# Reshaping a minibinder against a cyanobacterial N-acetyltransferase domain

The binder covers an exposed β-strand of its target, an N-acetyltransferase domain-containing protein from Cyanobacteriota, along with a neighbouring patch of helices and loops. The first strand of this 63-residue minibinder pairs with the target strand, backbone to backbone, while its C-terminal tail reaches across the patch.

Target sequence: MRTAYKNFLIRNWEKSDGFANAKGERTPASEVIRSVLSEYGLGWEPNGADRDVLQVQECYLATGGEFWVIEHQNQIVGTAAYYPIHRGEKAVEIRKMYLLPSARGLGLGKYLLQKLEEAIASRGFQQIWIETKERVSRSRQTV

Starting binder sequence: MSARRITLYIVHWVNGERILAIVRFDDDGEPVSVEYYLLNGDRRPRRRRRRRRLPDPDDVVIR

A model of the two together, with the target as the first chain:
């Protein structure tokens, strides 16, 4: 998959997106996600909630899902993903939707959800699960 | 035929409460109903039919 929205390129994740390139010119997808989590006051949990962004092949591609990156000027500025789940009937969960501040306020988030829905529906799925949190209280920080 | 036969299930967690929003769409892709259920604790879900408020996707994290 490869599509454009304004000056953004949306495409499937590739193995090179998991690492800084050899010239140090690009930030990996995991660092973009970590940056957004930090902005929202959420901790990085590589052995828990965020393990899947370090194991995209195993968690998304091998399970029948997709993981997308959003590029602007040859830099990753966001992500979006889904994978099938064993809840309900023919269901997927949308996960790992993150946008750097520079990619916000332009309607890109709505566009991404529309494209995800189109891809999910075209594959015969019937339910989309999304779990969101508003800015969670700082209860995790006292632990 | 239109492919807008997806039911959207959104679990939202705020202030220790879990809220399930169920959004159904018509064949033109317009939302035709939103039902809210409170899932906190051992309470049975409660259906609410009010003006819904979904987060702006640009300003939210879907972890």
């Amino acid at each position: 998959m490869r599509t454009a929205y304004k000056n953004f390129l949306i495409r499937n994740w590739e193995k090179s997106d998991g690492f800084a390139n050899a010239k140090g010119e690009r930030t990996p997808a995991s660092e973009v996600i970590r940056s957004v989590l930090s902005e929202y006051g959420l901790g990085w949990e590589p052995n828990g909630a965020d393990r899947d962004v370090l194991q995209v092949q195993e968690c998304y591609l091998a399970t029948g899902g997709e993981f997308w990156v959003i590029e602007h000027q040859n830099q990753i500025v966001g992500t979006a993903a889904y994978y099938p789940i064993h809840r309900g009937e023919k269901a997927v969960e949308i996960r790992k939707m993150y946008l750097l501040p520079s990619a916000r306020g332009l309607g890109l988030g709505k566009y991404l959800l529309q494209k995800l829905e189109e891809a999910i529906a075209s594959r015969g799925f019937q339910q989309i699960w999304i779990e969101t949190k508003e800015r969670v209280s700082r209860s995790r920080q006292t632990v | 035929m239109s492919a807008r036969r997806i039911t959207l299930y959104i679990v939202h967690w705020v202030n220790g409460e879990r809220i399930l929003a169920i959004v159904r769409f018509d064949d033109d892709g317009e939302p035709v109903s939103v039902e809210y259920y409170l899932l906190n604790g051992d309470r049975r879900p409660r259906r609410r039919r009010r003006r819904r408020r979904l987060p702006d996707p640009d300003d939210v994290v879907i972890r």

Every structure and binding effect described here is computed, not measured. Each design makes one or more replacements in the running best, which at first is the starting binder.

## 1. T7F/R63Y

T7F/R63Y is predicted to make the binder less potent than the running best. Binder T7 makes backbone hydrogen bonds with target Q126 and I128, while binder R63 lies against target L37 and A49 and forms salt bridges with E45 and D50. The variant has no reliable pose. Tyrosine cannot supply the charge those bridges need, a plausible cause, though T7F may also contribute.

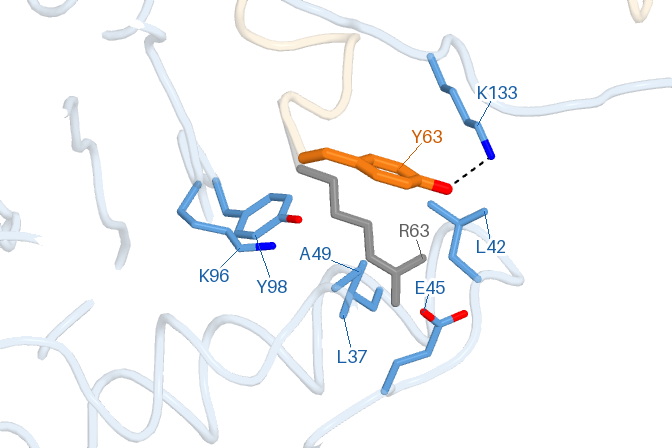
R63Y near target L37, E45, A49 and K96, with the old side chain gray, the new one orange and target residues blue. Dashes in these pictures mark polar contacts in a single prediction; the text goes by what most predictions agree on, which may be fewer bonds.

## 2. P57Q/V60W/I62Q

Were the binder to take on P57Q/V60W/I62Q, the expected result would be little change in binding. Binder Q57 keeps proline's contacts with target G109 and L113 and adds M97. Binder W60 rests on target I130 and T132, which position 62 gives up as its new glutamine hydrogen-bonds to the target backbone at I94, K96 and M97. Gains and losses seem to cancel, and the starting binder stays.

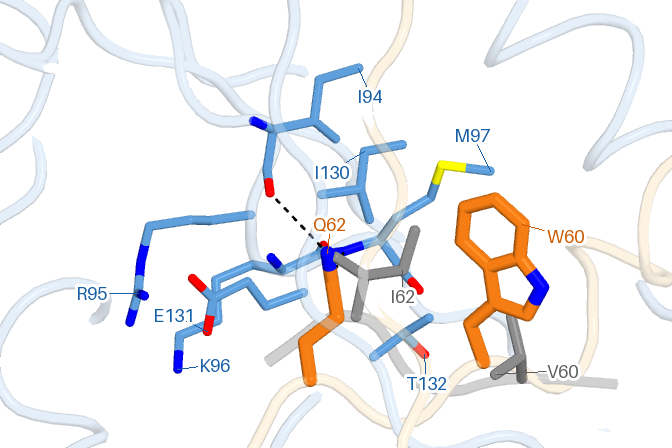
I62Q and V60W among target I94, R95, K96, M97, I130 and T132.

## 3. R4Q/N15A/I62Y

Against the target, the R4Q/N15A/I62Y variant is predicted to perform worse than the running best. Binder R4 and N15 have no lasting target contacts, whereas binder I62 nestles among target R95, M97, I130 and T132. A rigid tyrosine ring may fit poorly where flexible glutamine is accommodated, but this design cannot be placed with confidence, and it changes three residues together.

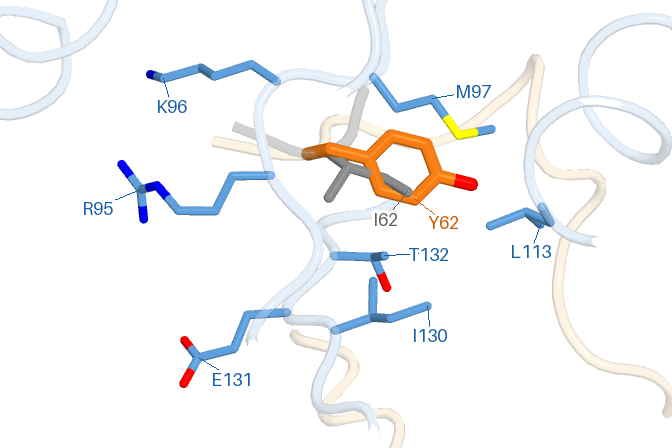
I62Y beside target R95, M97, I130 and T132.

## 4. L8F

Under L8F, modelled binding is better. Binder L8 sits in the first strand against target I128 and I130. Phenylalanine keeps both contacts and also reaches E117 on a target helix, suggesting that the larger ring fills the space between strand and helix more fully. Nearby, binder R5 gains a salt bridge with target E117, and binder I6 adds contacts with target I120 and Q127. L8F is carried forward.

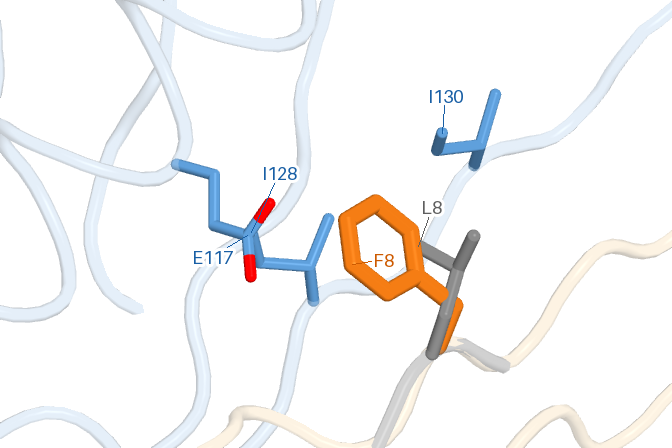
L8F with target E117, I128 and I130.

## 5. T7S/F8V/H12R

The computed effect of T7S/F8V/H12R is strongly unfavorable for binding. In the running best, binder T7 pairs with the target strand, binder F8 covers target I128 and I130, and binder H12 hydrogen-bonds to target T132. No dependable pose emerges for the variant. Valine has much less reach than phenylalanine, and serine favors strands less than threonine does, but this design cannot separate the three replacements.

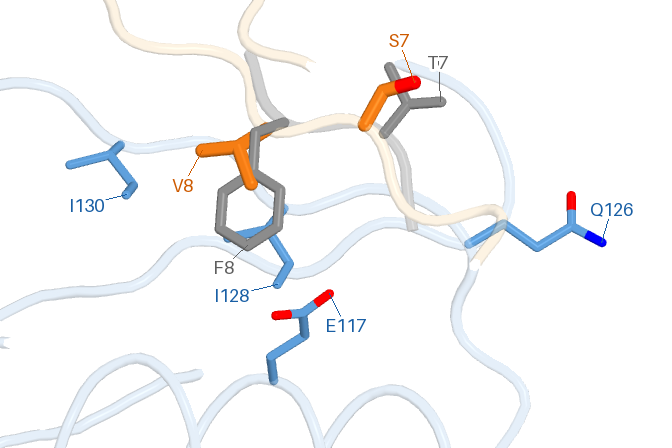
F8V and T7S near target E117, Q126, I128 and I130.

## 6. T7S/F8H

T7S/F8H is predicted to leave the binder far less potent than the running best. Histidine retains a ring at binder position 8, but a polar one, probably a poor partner for target I128 and I130. Its actual contacts are unresolved. Because T7S appears in both this design and the last, a destabilized binder strand is an equally open explanation.

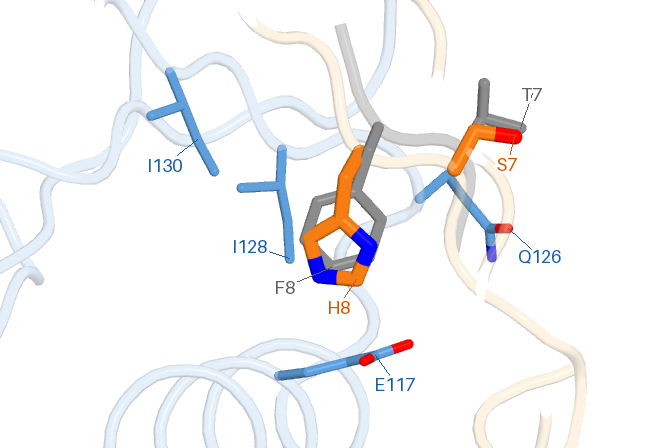
F8H and T7S near target E117, Q126, I128 and I130.

## 7. W13F

Were the binder to adopt W13F, the predicted result would be weaker binding. Binder W13, toward the end of the first strand, lies against target E131 and K133 and hydrogen-bonds to E131. Phenylalanine is smaller and lacks the indole NH, so it cannot donate that bond. This may account for the outcome, although the variant's placement is uncertain.

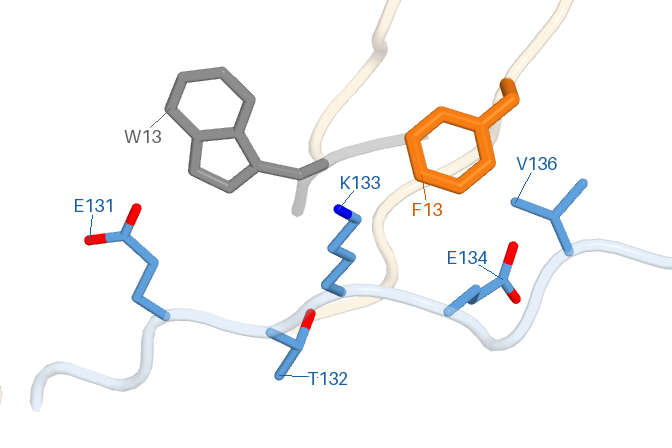
W13F, with the variant laid onto the earlier design's pose, near target E131, T132, K133 and E134.

## 8. V11A/D58Y/R63G

The V11A/D58Y/R63G variant is computed to perform worse than the running best. Binder V11 touches target E131, binder D58 hydrogen-bonds to the target backbone at G105 and G109, and binder R63 pairs with target E45 and D50. No convincing complex is found. Tyrosine is a poor mimic of a compact carboxylate, glycine removes the salt bridges, and alanine offers less surface, so any of them could be responsible.

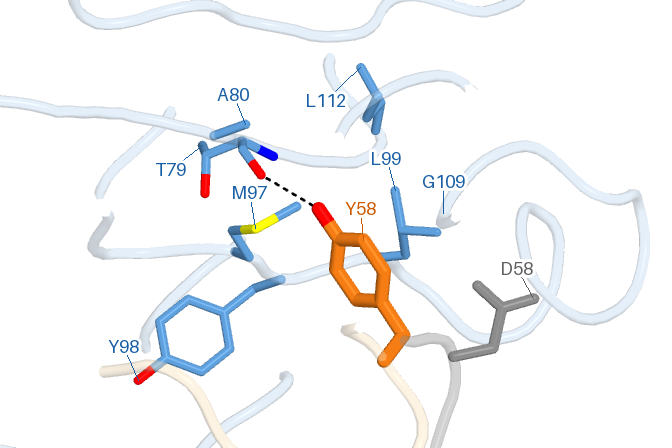
D58Y among target M97, Y98, L99, G109 and L112.

## 9. Y9K/P57T

Under Y9K/P57T, predicted binding is far worse. Binder Y9 lays its ring against target Q127 and W129 while its backbone pairs with I128 and I130. Binder P57 rests on target G109 and L113. The new contacts cannot be established. Since position 57 accepts glutamine in design 2, suspicion falls more on the missing aromatic ring, though threonine is not cleared.

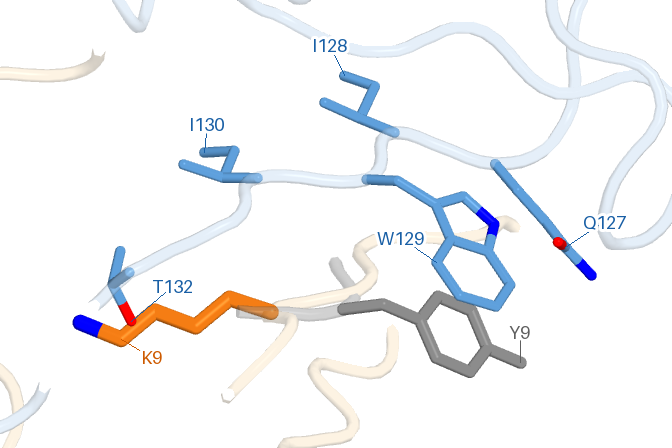
Y9K beside target Q127, I128, W129 and I130.

## 10. R51K

The modelled effect of R51K is neutral for binding. Binder position 51 lies in a loop, where neither arginine nor lysine holds a contact with the target, and the positive charge is conserved. Some tail contacts come and go, with no apparent net benefit. The L8F design remains the running best.

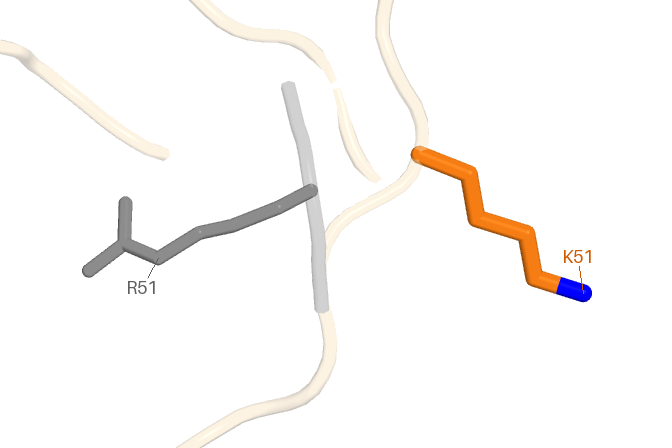
R51K, with the old binder laid onto the new pose and no target residue close enough to draw.

## 11. Y9D/I10R/V11S

Y9D/I10R/V11S is expected to render the binder far less potent than the running best. Binder Y9 and V11 form the middle of the backbone pairing, with target I128, I130 and T132, while binder I10 only grazes the target. The variant settles into no credible pose. Exchanging three hydrophobic, strand-favoring residues for polar ones probably undermines both the packing and the strand itself.

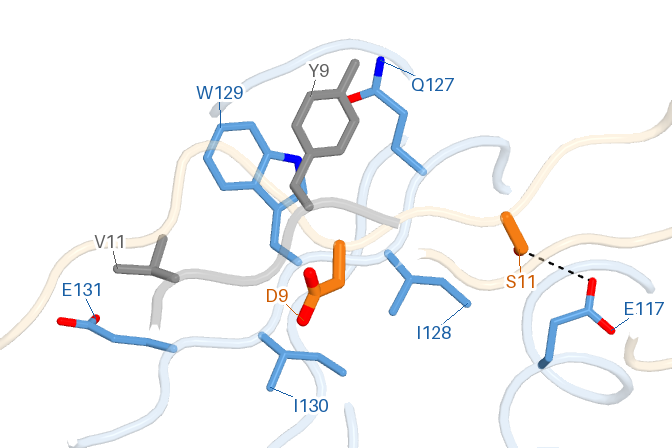
Y9D and V11S along target Q127, I128, W129, I130 and E131.

## 12. H12R

Were the binder to take on H12R alone, predicted binding would stay about the same. Binder H12 hydrogen-bonds to target T132 and touches E134, whereas arginine merely brushes T132. The histidine contacts therefore seem dispensable, which points to T7S, F8V or both as the trouble in design 5. H12R is not kept.

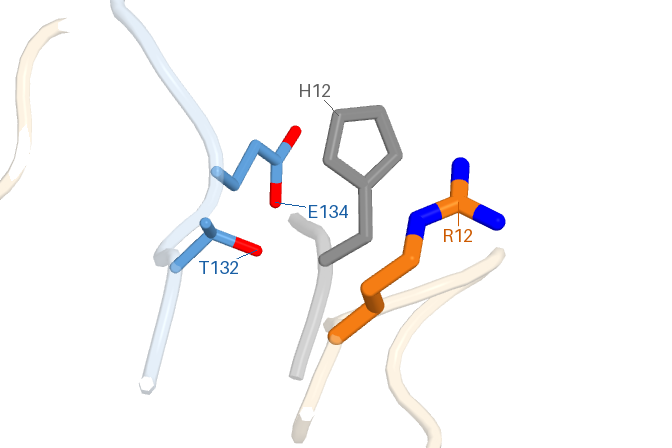
H12R next to target T132 and E134.

## 13. R5Y/I6R/V14P

Against the target, the R5Y/I6R/V14P variant is modelled as worse than the running best. Binder R5 forms a salt bridge with target E117, binder I6 occupies a largely nonpolar patch including target I120, A121 and I128, and binder V14 hardly meets the target. Without a trustworthy pose, three causes remain plausible: a lost salt bridge, a charge in that patch, and a proline distorting the strand.

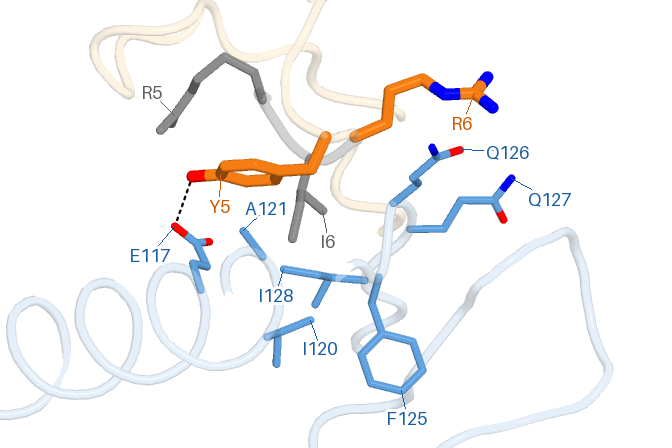
I6R and R5Y near target E117, I120, A121, Q126 and I128.

## 14. V60T

Under V60T, computed binding is essentially unaffected. Binder V60, in the tail, touches target T132 and E134, and threonine keeps the T132 contact. The two side chains have nearly the same shape, and the site appears to tolerate a hydroxyl without rewarding it. The running best still carries only L8F.

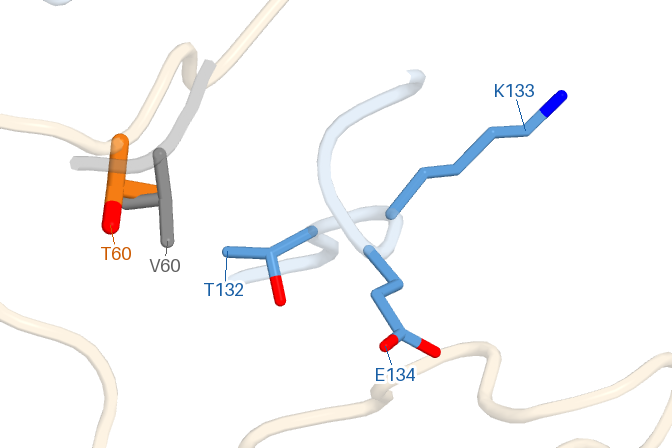
V60T beside target T132, K133 and E134.

## 15. R4L/R5S/V11I

The predicted effect of R4L/R5S/V11I is strongly favorable for binding, and the pose shifts. Binder R4 only skims target Q126, but L4 lies against target K133 and R135. Binder position 5 trades its salt bridge with target E117 for a backbone hydrogen bond with E134. The backbone of binder position 11 moves from target I130 and T132 to I128, while binder T7 now pairs with target T132.

These partners imply that the binder strand has reversed direction along the target, from parallel to antiparallel. Removing two arginines may ease its approach to the positively charged target K133 and R135, but no single replacement can be credited. All three are carried forward, and earlier lessons about the strand may no longer apply.

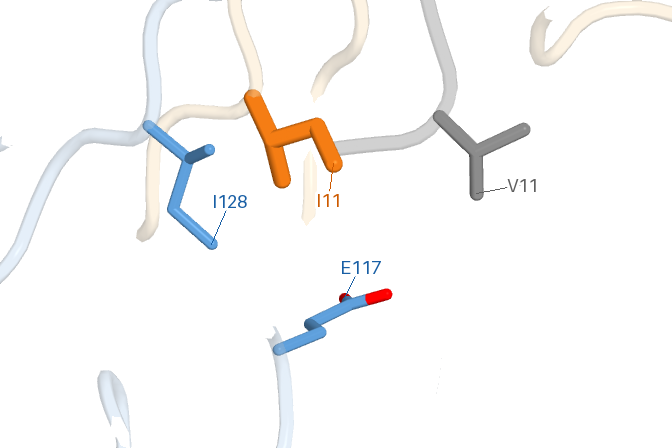
V11I near target E117 and I128, with the old binder laid onto the new pose.

## 16. F8R/D27L/D59F

F8R/D27L/D59F is predicted to make the binder far less potent than the new running best. Binder F8 now lies against target W129 and E131. Binder D27 has no persistent target contact, and binder D59 only just reaches target R138. The variant's pose is undetermined. Losing nonpolar packing at position 8 is a reasonable guess, though removing two negative charges from an arginine-rich binder could also matter.

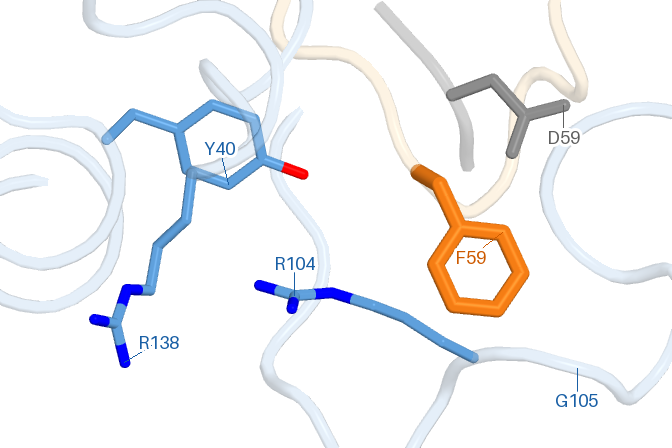
D59F near target Y40, R104, G105 and R138.

## 17. F8I/W13F

Were the binder to take on F8I/W13F, the expected result would be an improvement in binding. Binder I8 keeps the contacts with target W129 and E131. Binder F13, like the tryptophan before it, sits against target E117, A121, Q126 and I128. These unchanged partners do not explain the gain, and neither replacement is isolated here.

The contrast with design 7 is instructive. There, binder W13 donates a hydrogen bond to target E131. In the shifted pose its ring only packs, a job phenylalanine can plausibly do. Both replacements are kept.

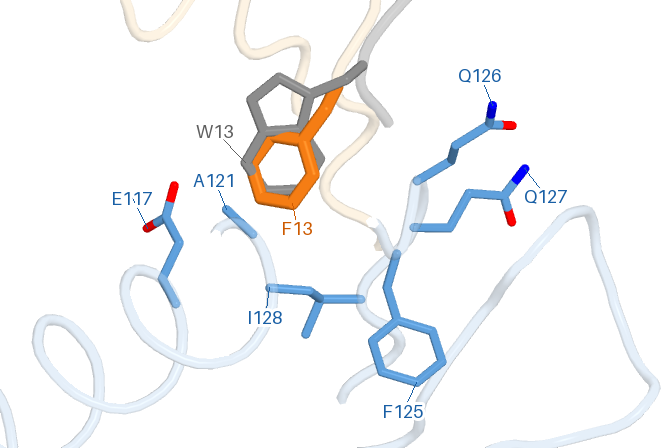
W13F among target E117, A121, F125, Q126 and I128.

## The best design

Design 17 is the best overall. It differs from the start by R4L/R5S/L8I/V11I/W13F and is predicted to bind far better, with a confidently modelled interface.

Final binder sequence: MSALSITIYIIHFVNGERILAIVRFDDDGEPVSVEYYLLNGDRRPRRRRRRRRLPDPDDVVIR

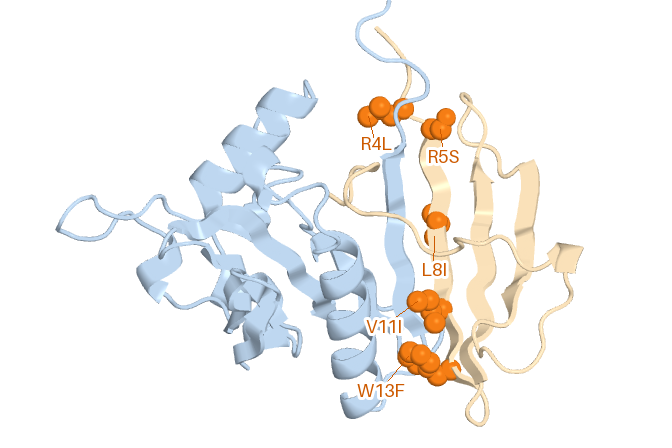
The whole final complex, with the target pale blue, the binder pale orange and side chains that differ from the start as orange spheres.

## What this target wants from a binder

The predictions favor an antiparallel strand in which binder positions 5, 7, 9, 11 and 13 make backbone hydrogen bonds with target E134, T132, I130, I128 and Q126, respectively. Mostly β-branched or aromatic side chains suit this strand: binder I8 and I10 against target W129, binder I11 against target I128, and binder F13 between the target's strand and helix. Uncharged residues at binder positions 4 and 5 accompany this arrangement.

The tail supplies a second anchor. The favored design keeps binder P57 against target L113, the carboxylate of binder D58 at the target's G105 loop, binder I62 against target M97 and I130, and the positive charge of binder R63 near target D50. Binder positions 51, 12 and 60 tolerate the replacements tried, at least in the earlier pose.

The predictions argue against charged or strand-breaking residues in the packed parts of the strand, tyrosine at binder position 62, and removal of the charges at 58 and 63. These warnings come from combined replacements, so they are tentative. Whenever the pose moves, each side chain needs to be judged again against its new neighbours.